Side-chain replacements in an antibody against a bacterial manganese transport regulator

The target is a bacterial manganese transport regulator: MEKLSFSLEDYIEEIYNQVLKNGQAKVTAIADALGVRKASVTGALNVLSEKKLINYAPYSPITLTAQGEKIAKEVLKKHENLAEFFVEVLNIPCDEALEIACKMEHIVSDKLFDNMVKLTEYVKSSQTDLKKIF

The starting antibody Fv, numbered sequentially along each chain, is: VH: QVQLVQSGAEVKKPGASVKVSCKAFGYSFVNYVIHWVRQAPGQGLEWVGWIMILSGMSNYAQKFQGRVTMTRDTSISTAYMELSRLRSDDTAVYYCARTRDPLEPFSPLLYWGQGTMVTVSS VL: DIQMTQSPSSVSASVGDRVTIACRASQSVNDRLNWYQQRPGKAPQLLIYAASTLNSGVPSRFSGSGSGTDFTLTINSLQPEDFATYYCQQSYTVWTTFGGGTKLEIK

All structures here are computer models, and all effects on binding are predicted from them rather than measured.

Provided heavy-chain Asn31Arg and Leu54Met are both present, the antibody's hold on the target is predicted to tighten. In CDR-H1, Asn31 simply rests against target Glu84, whereas Arg31 keeps that contact and forms salt bridges to Glu84 and Glu121, although it approaches the positive charge of target Lys124. In CDR-H2, the flexible Met54 retains leucine's contacts with target Glu80, Ala83, Cys94 and Leu98 and extends to Glu84 and Val87. Charge pairing and broader packing may both contribute. This variant becomes the incumbent, the design on which further replacements are made.

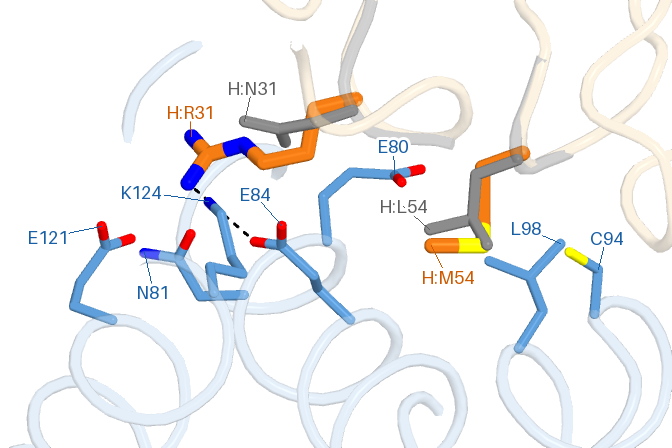
Heavy-chain Asn31Arg and Leu54Met near target Glu80, Glu84, Cys94 and Glu121, with old side chains gray, new ones orange and target residues blue. The close-ups each come from a single predicted structure, whose polar contacts are dashed; a bond that most other predictions lack is treated as absent in the text.

For heavy-chain Val30Ile, Arg31Met and Met57Arg, predicted affinity is sharply down. The variant has no reliable bound model, so only the old contacts can guide an explanation: Val30 touches target Val87, Met57 touches target Asn17, and Arg31 pairs with two target glutamates. Neutral methionine cannot keep those salt bridges, a plausible cause among several. The incumbent stays.

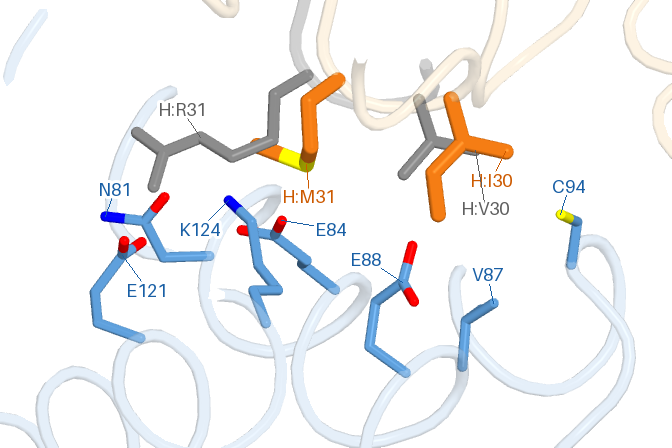
Heavy-chain Arg31Met and Val30Ile near target Glu84, Val87 and Glu121.

If the incumbent receives heavy-chain Leu103His and light-chain Trp95Tyr, it is expected to bind less strongly. His103 in CDR-H3 keeps leucine's contacts with target Lys77 and Glu80 and adds hydrogen bonds to Glu80 and Asn81. In CDR-L3, however, Tyr95 only grazes target Asn22 and Gly23, which tryptophan covers, and heavy-chain Met54 loses target Glu80. The lost packing may outweigh the new hydrogen bonds, and neither replacement is kept.

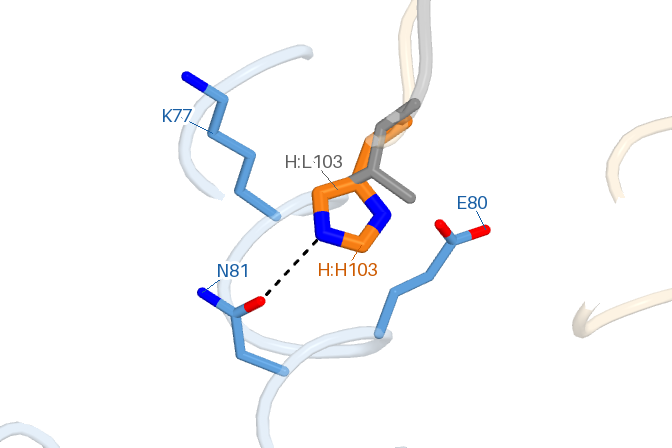
Heavy-chain Leu103His beside target Lys77, Glu80 and Asn81.

Heavy-chain Val30Ile, Leu103Ser and Glu104Asp come next: modelled binding improves greatly over the incumbent. The larger Ile30 adds target Glu84 and Glu88 to valine's contact with Val87. Ser103 trades leucine's packing for a contact with target Leu76 and a hydrogen bond to Glu80. Where Glu104 hardly meets target Lys73, the shorter Asp104 lies against it in a salt bridge. Elsewhere, heavy-chain Phe106 gains target Tyr16, while heavy-chain Met54 loses target Val87. Smaller polar side chains may let CDR-H3 sit better against this charged helix, though no single replacement can be credited. All three carry forward.

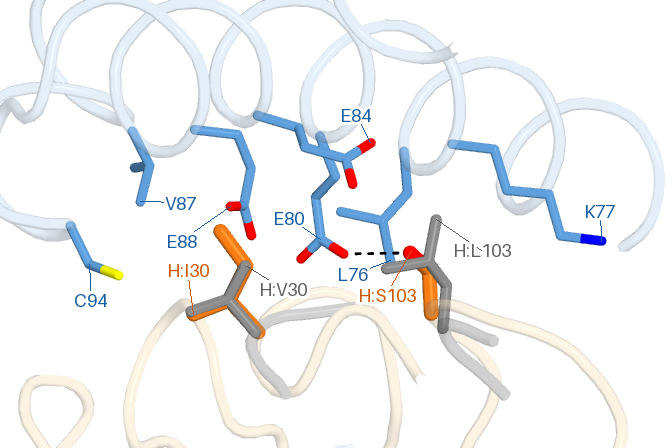
Heavy-chain Val30Ile and Leu103Ser with target Leu76, Glu80, Glu84, Val87 and Glu88.

Introducing heavy-chain Pro102Phe and Pro105Ile raises predicted binding. The local contacts do not explain why, since position 102 still only brushes target Lys77 and position 105 still meets target Leu20. Removing two rigid prolines may let CDR-H3 settle differently. Elsewhere, heavy-chain Ser28 gains a hydrogen bond to target Lys124, heavy-chain Ser58 gains a backbone hydrogen bond to target Lys21, and heavy-chain Phe106 exchanges target Tyr16 for Glu69. This variant is the new incumbent.

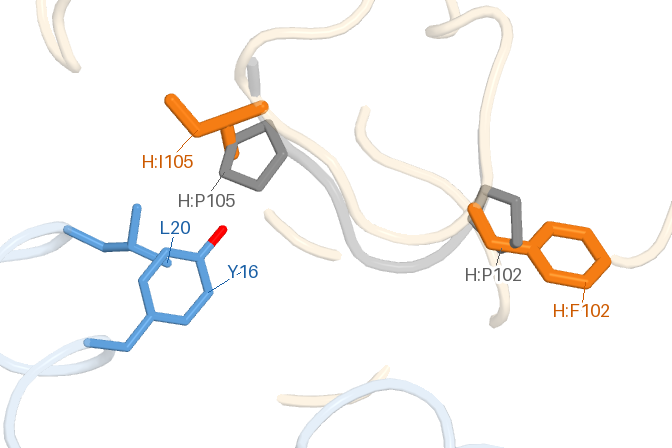
Heavy-chain Pro102Phe and Pro105Ile with target Tyr16 and Leu20.

With heavy-chain Ile30Thr and Met52Ile and light-chain Arg32Tyr present, the antibody's hold is predicted to loosen greatly. No dependable complex emerges. In the incumbent, Ile30 contacts target Glu84, Val87 and Cys94, Met52 contacts target Leu20, and Arg32 in CDR-L1 pairs with target Glu69. Less nonpolar surface, a newly branched side chain and a missing charge could each hurt. The variant is set aside.

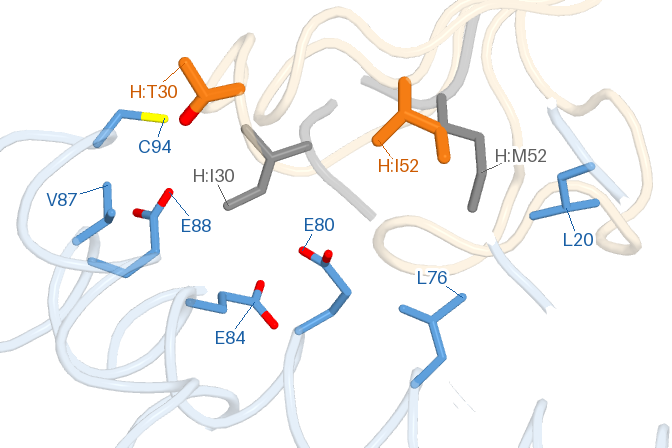
Heavy-chain Ile30Thr and Met52Ile with target Leu20, Glu84, Val87 and Cys94.

For heavy-chain Ser55Thr and Asp104Glu, computed affinity is far lower. Position 55 in CDR-H2 makes little contact either way, but Glu104 gives up aspartate's packing and salt bridge with target Lys73. Other contacts shift too, with heavy-chain Ile30 losing target Cys94 and heavy-chain Arg31 losing target Glu80. The charge at 104 is unchanged, which suggests that length matters there, although Thr55 may share the blame. The incumbent remains.

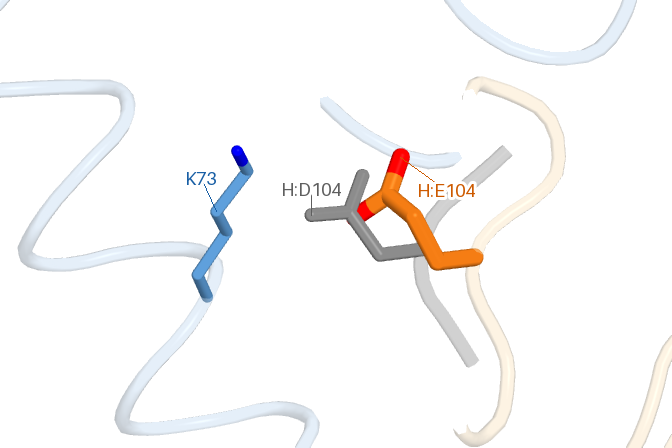
Heavy-chain Asp104Glu beside target Lys73.

If the replacements are heavy-chain Asp104Gly and Phe106Arg with light-chain Arg32Lys, the antibody is expected to bind much less strongly. Its placement on the target is uncertain. Glycine cannot reproduce the salt bridge to target Lys73, and Arg106 puts a charge where phenylalanine lies against target Leu20 and Glu69, which may suit the leucine poorly. Lys32 at least retains the charge that pairs with target Glu69. None is adopted.

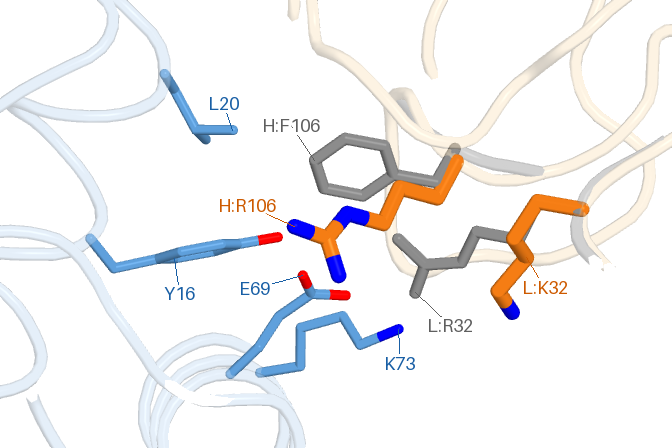
Heavy-chain Phe106Arg and light-chain Arg32Lys, overlaid on the incumbent's pose, with target Tyr16, Leu20, Glu69 and Lys73.

Now take heavy-chain Arg31Lys and Asn59Asp: predicted binding deteriorates severely, with no trustworthy structure to inspect. The incumbent's Arg31 forms a hydrogen bond to target Asn81 and a salt bridge to Glu84, a combination that lysine's single amino group may struggle to match. Asn59 hydrogen-bonds to the backbone of target Leu20 and Lys21, and aspartate lacks its donor group. Either loss could matter, and the incumbent stands.

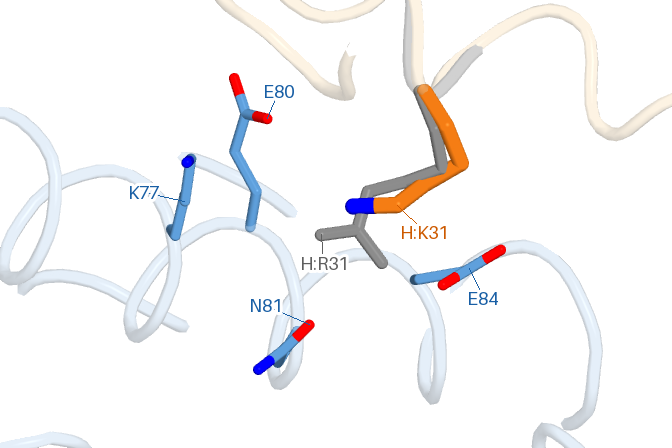
Heavy-chain Arg31Lys, overlaid on the incumbent's pose, with target Glu80, Asn81 and Glu84.

Introducing heavy-chain Ser55Val and light-chain Trp95Ser greatly lowers predicted binding, and the bound arrangement is unresolved. Ser95 is probably too small to cover target Asn22 and Gly23 as tryptophan does. Val55 adds nonpolar bulk where serine just skirts target Asp95 and Leu98. Their effects cannot be separated, and both are dropped.

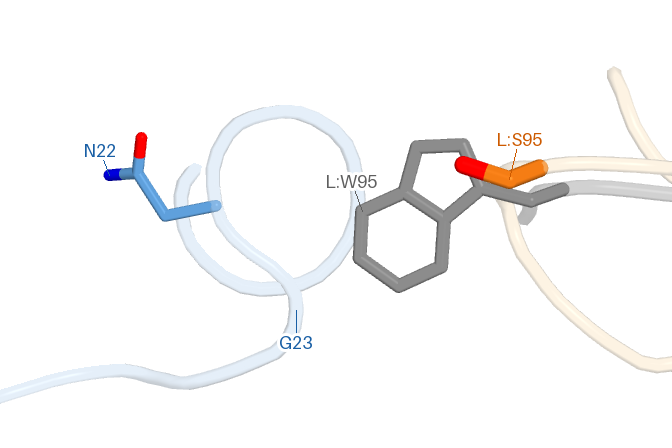
Light-chain Trp95Ser beside target Asn22 and Gly23.

When heavy-chain Ile30Leu and light-chain Val94Tyr and Trp95Tyr are present, the modelled hold loosens. Leu30 keeps target Val87 and gains Glu88 but loses Glu84 and Cys94, suggesting that side-chain shape matters here. Tyr94 keeps target Leu20 and reaches Asn22 and Gly23, while Tyr95 makes no lasting contact. Heavy-chain Arg31, Met54 and Met57 each lose a contact as well. The incumbent is retained.

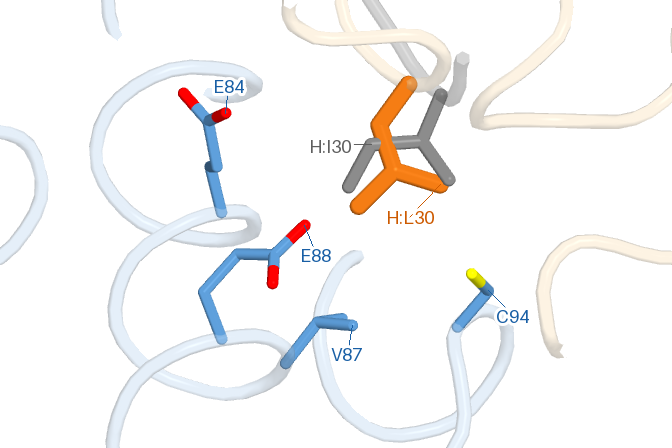
Heavy-chain Ile30Leu with target Glu84, Val87, Glu88 and Cys94.

For heavy-chain Ser58Asp and light-chain Trp95Thr, predicted affinity is about level. Asp58 keeps the backbone hydrogen bond to target Lys21 and adds a salt bridge to it, while Thr95 lets go of target Asn22 and Gly23. Target Lys21 also gains a contact with heavy-chain Met57 and loses its hydrogen bond to heavy-chain Asn59. Gains and losses may cancel, or both may be small. The incumbent stays in place.

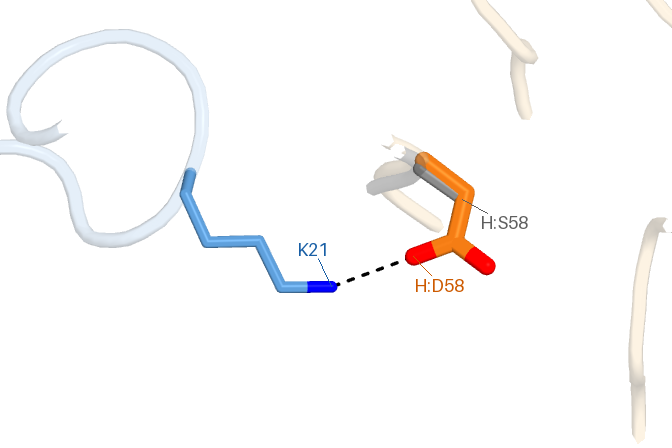
Heavy-chain Ser58Asp beside target Lys21.

If the antibody takes heavy-chain Ser55Asp and Ser58Arg, it is expected to bind far less strongly. Arg58 loses the hydrogen bond to target Lys21, and Asp55 only skims target Leu98, no longer reaching Asp95. Heavy-chain Met54 also loses target Glu84 and Cys94. Repulsion is a reasonable inference, since each new charge enters near a target residue of the same sign. Neither carries forward.

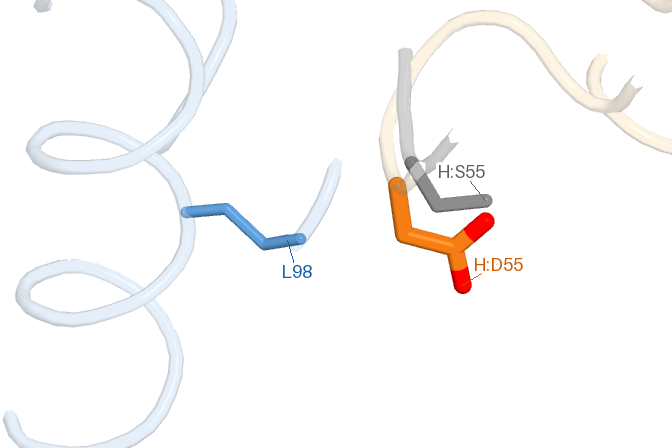
Heavy-chain Ser55Asp beside target Leu98.

Consider heavy-chain Ser28Gln, Met52Ile and Asp104Gln: computed binding falls far below the incumbent's, and the new contacts cannot be established. Neutral Gln104 cannot form the salt bridge to target Lys73. The other replacements may disturb Ser28's hydrogen bond to target Lys124 and Met52's fit against target Leu20. The incumbent is unchanged.

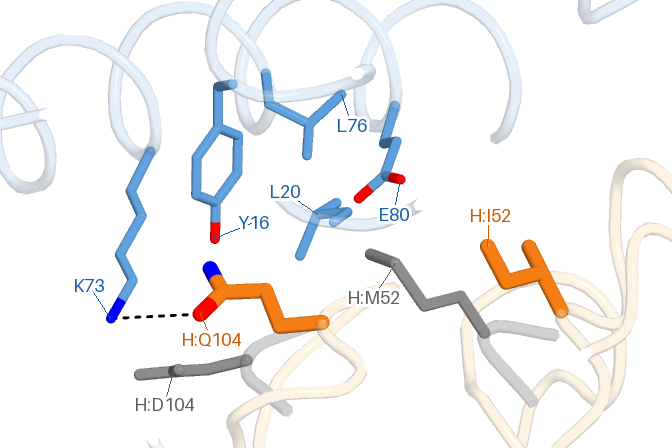
Heavy-chain Asp104Gln and Met52Ile with target Leu20, Lys73 and Leu76.

The best design overall, predicted to bind far better than the start, carries heavy-chain Val30Ile, Asn31Arg, Leu54Met, Pro102Phe, Leu103Ser, Glu104Asp and Pro105Ile: VH: QVQLVQSGAEVKKPGASVKVSCKAFGYSFIRYVIHWVRQAPGQGLEWVGWIMIMSGMSNYAQKFQGRVTMTRDTSISTAYMELSRLRSDDTAVYYCARTRDFSDIFSPLLYWGQGTMVTVSS VL: DIQMTQSPSSVSASVGDRVTIACRASQSVNDRLNWYQQRPGKAPQLLIYAASTLNSGVPSRFSGSGSGTDFTLTINSLQPEDFATYYCQQSYTVWTTFGGGTKLEIK

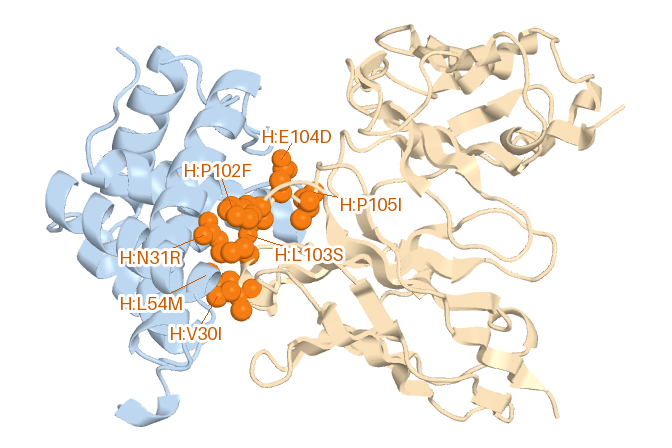
The whole final complex, with the target pale blue, the antibody pale orange and side chains that differ from the start as orange spheres.

Because every variant combines replacements, preferences at single positions remain inferences. Along the target helix from Lys73 to Glu88, the predictions favor heavy-chain arginine at 31 for target Asn81 and Glu84, a small polar residue at 103 for target Glu80, and the short acid aspartate at 104 for target Lys73. They favor nonpolar heavy-chain Ile30 and Met54 over the patch formed by target Val87, Cys94 and Leu98, and Phe102 with Ile105 in place of the two prolines. Target Leu20 is surrounded by hydrophobic heavy-chain Trp50, Met52, Met57, Ile105 and Phe106 and light-chain Val94, while heavy-chain Asn59 holds its backbone and light-chain Arg32 pairs with target Glu69.

On the heavy chain, the predictions disfavor variants that remove Arg31, lengthen or neutralize Asp104, put isoleucine at 52, enlarge Ser55, or place a positive charge at 58. Light-chain Trp95 is the safer choice over target Asn22 and Gly23, although threonine there appears tolerable alongside heavy-chain Asp58.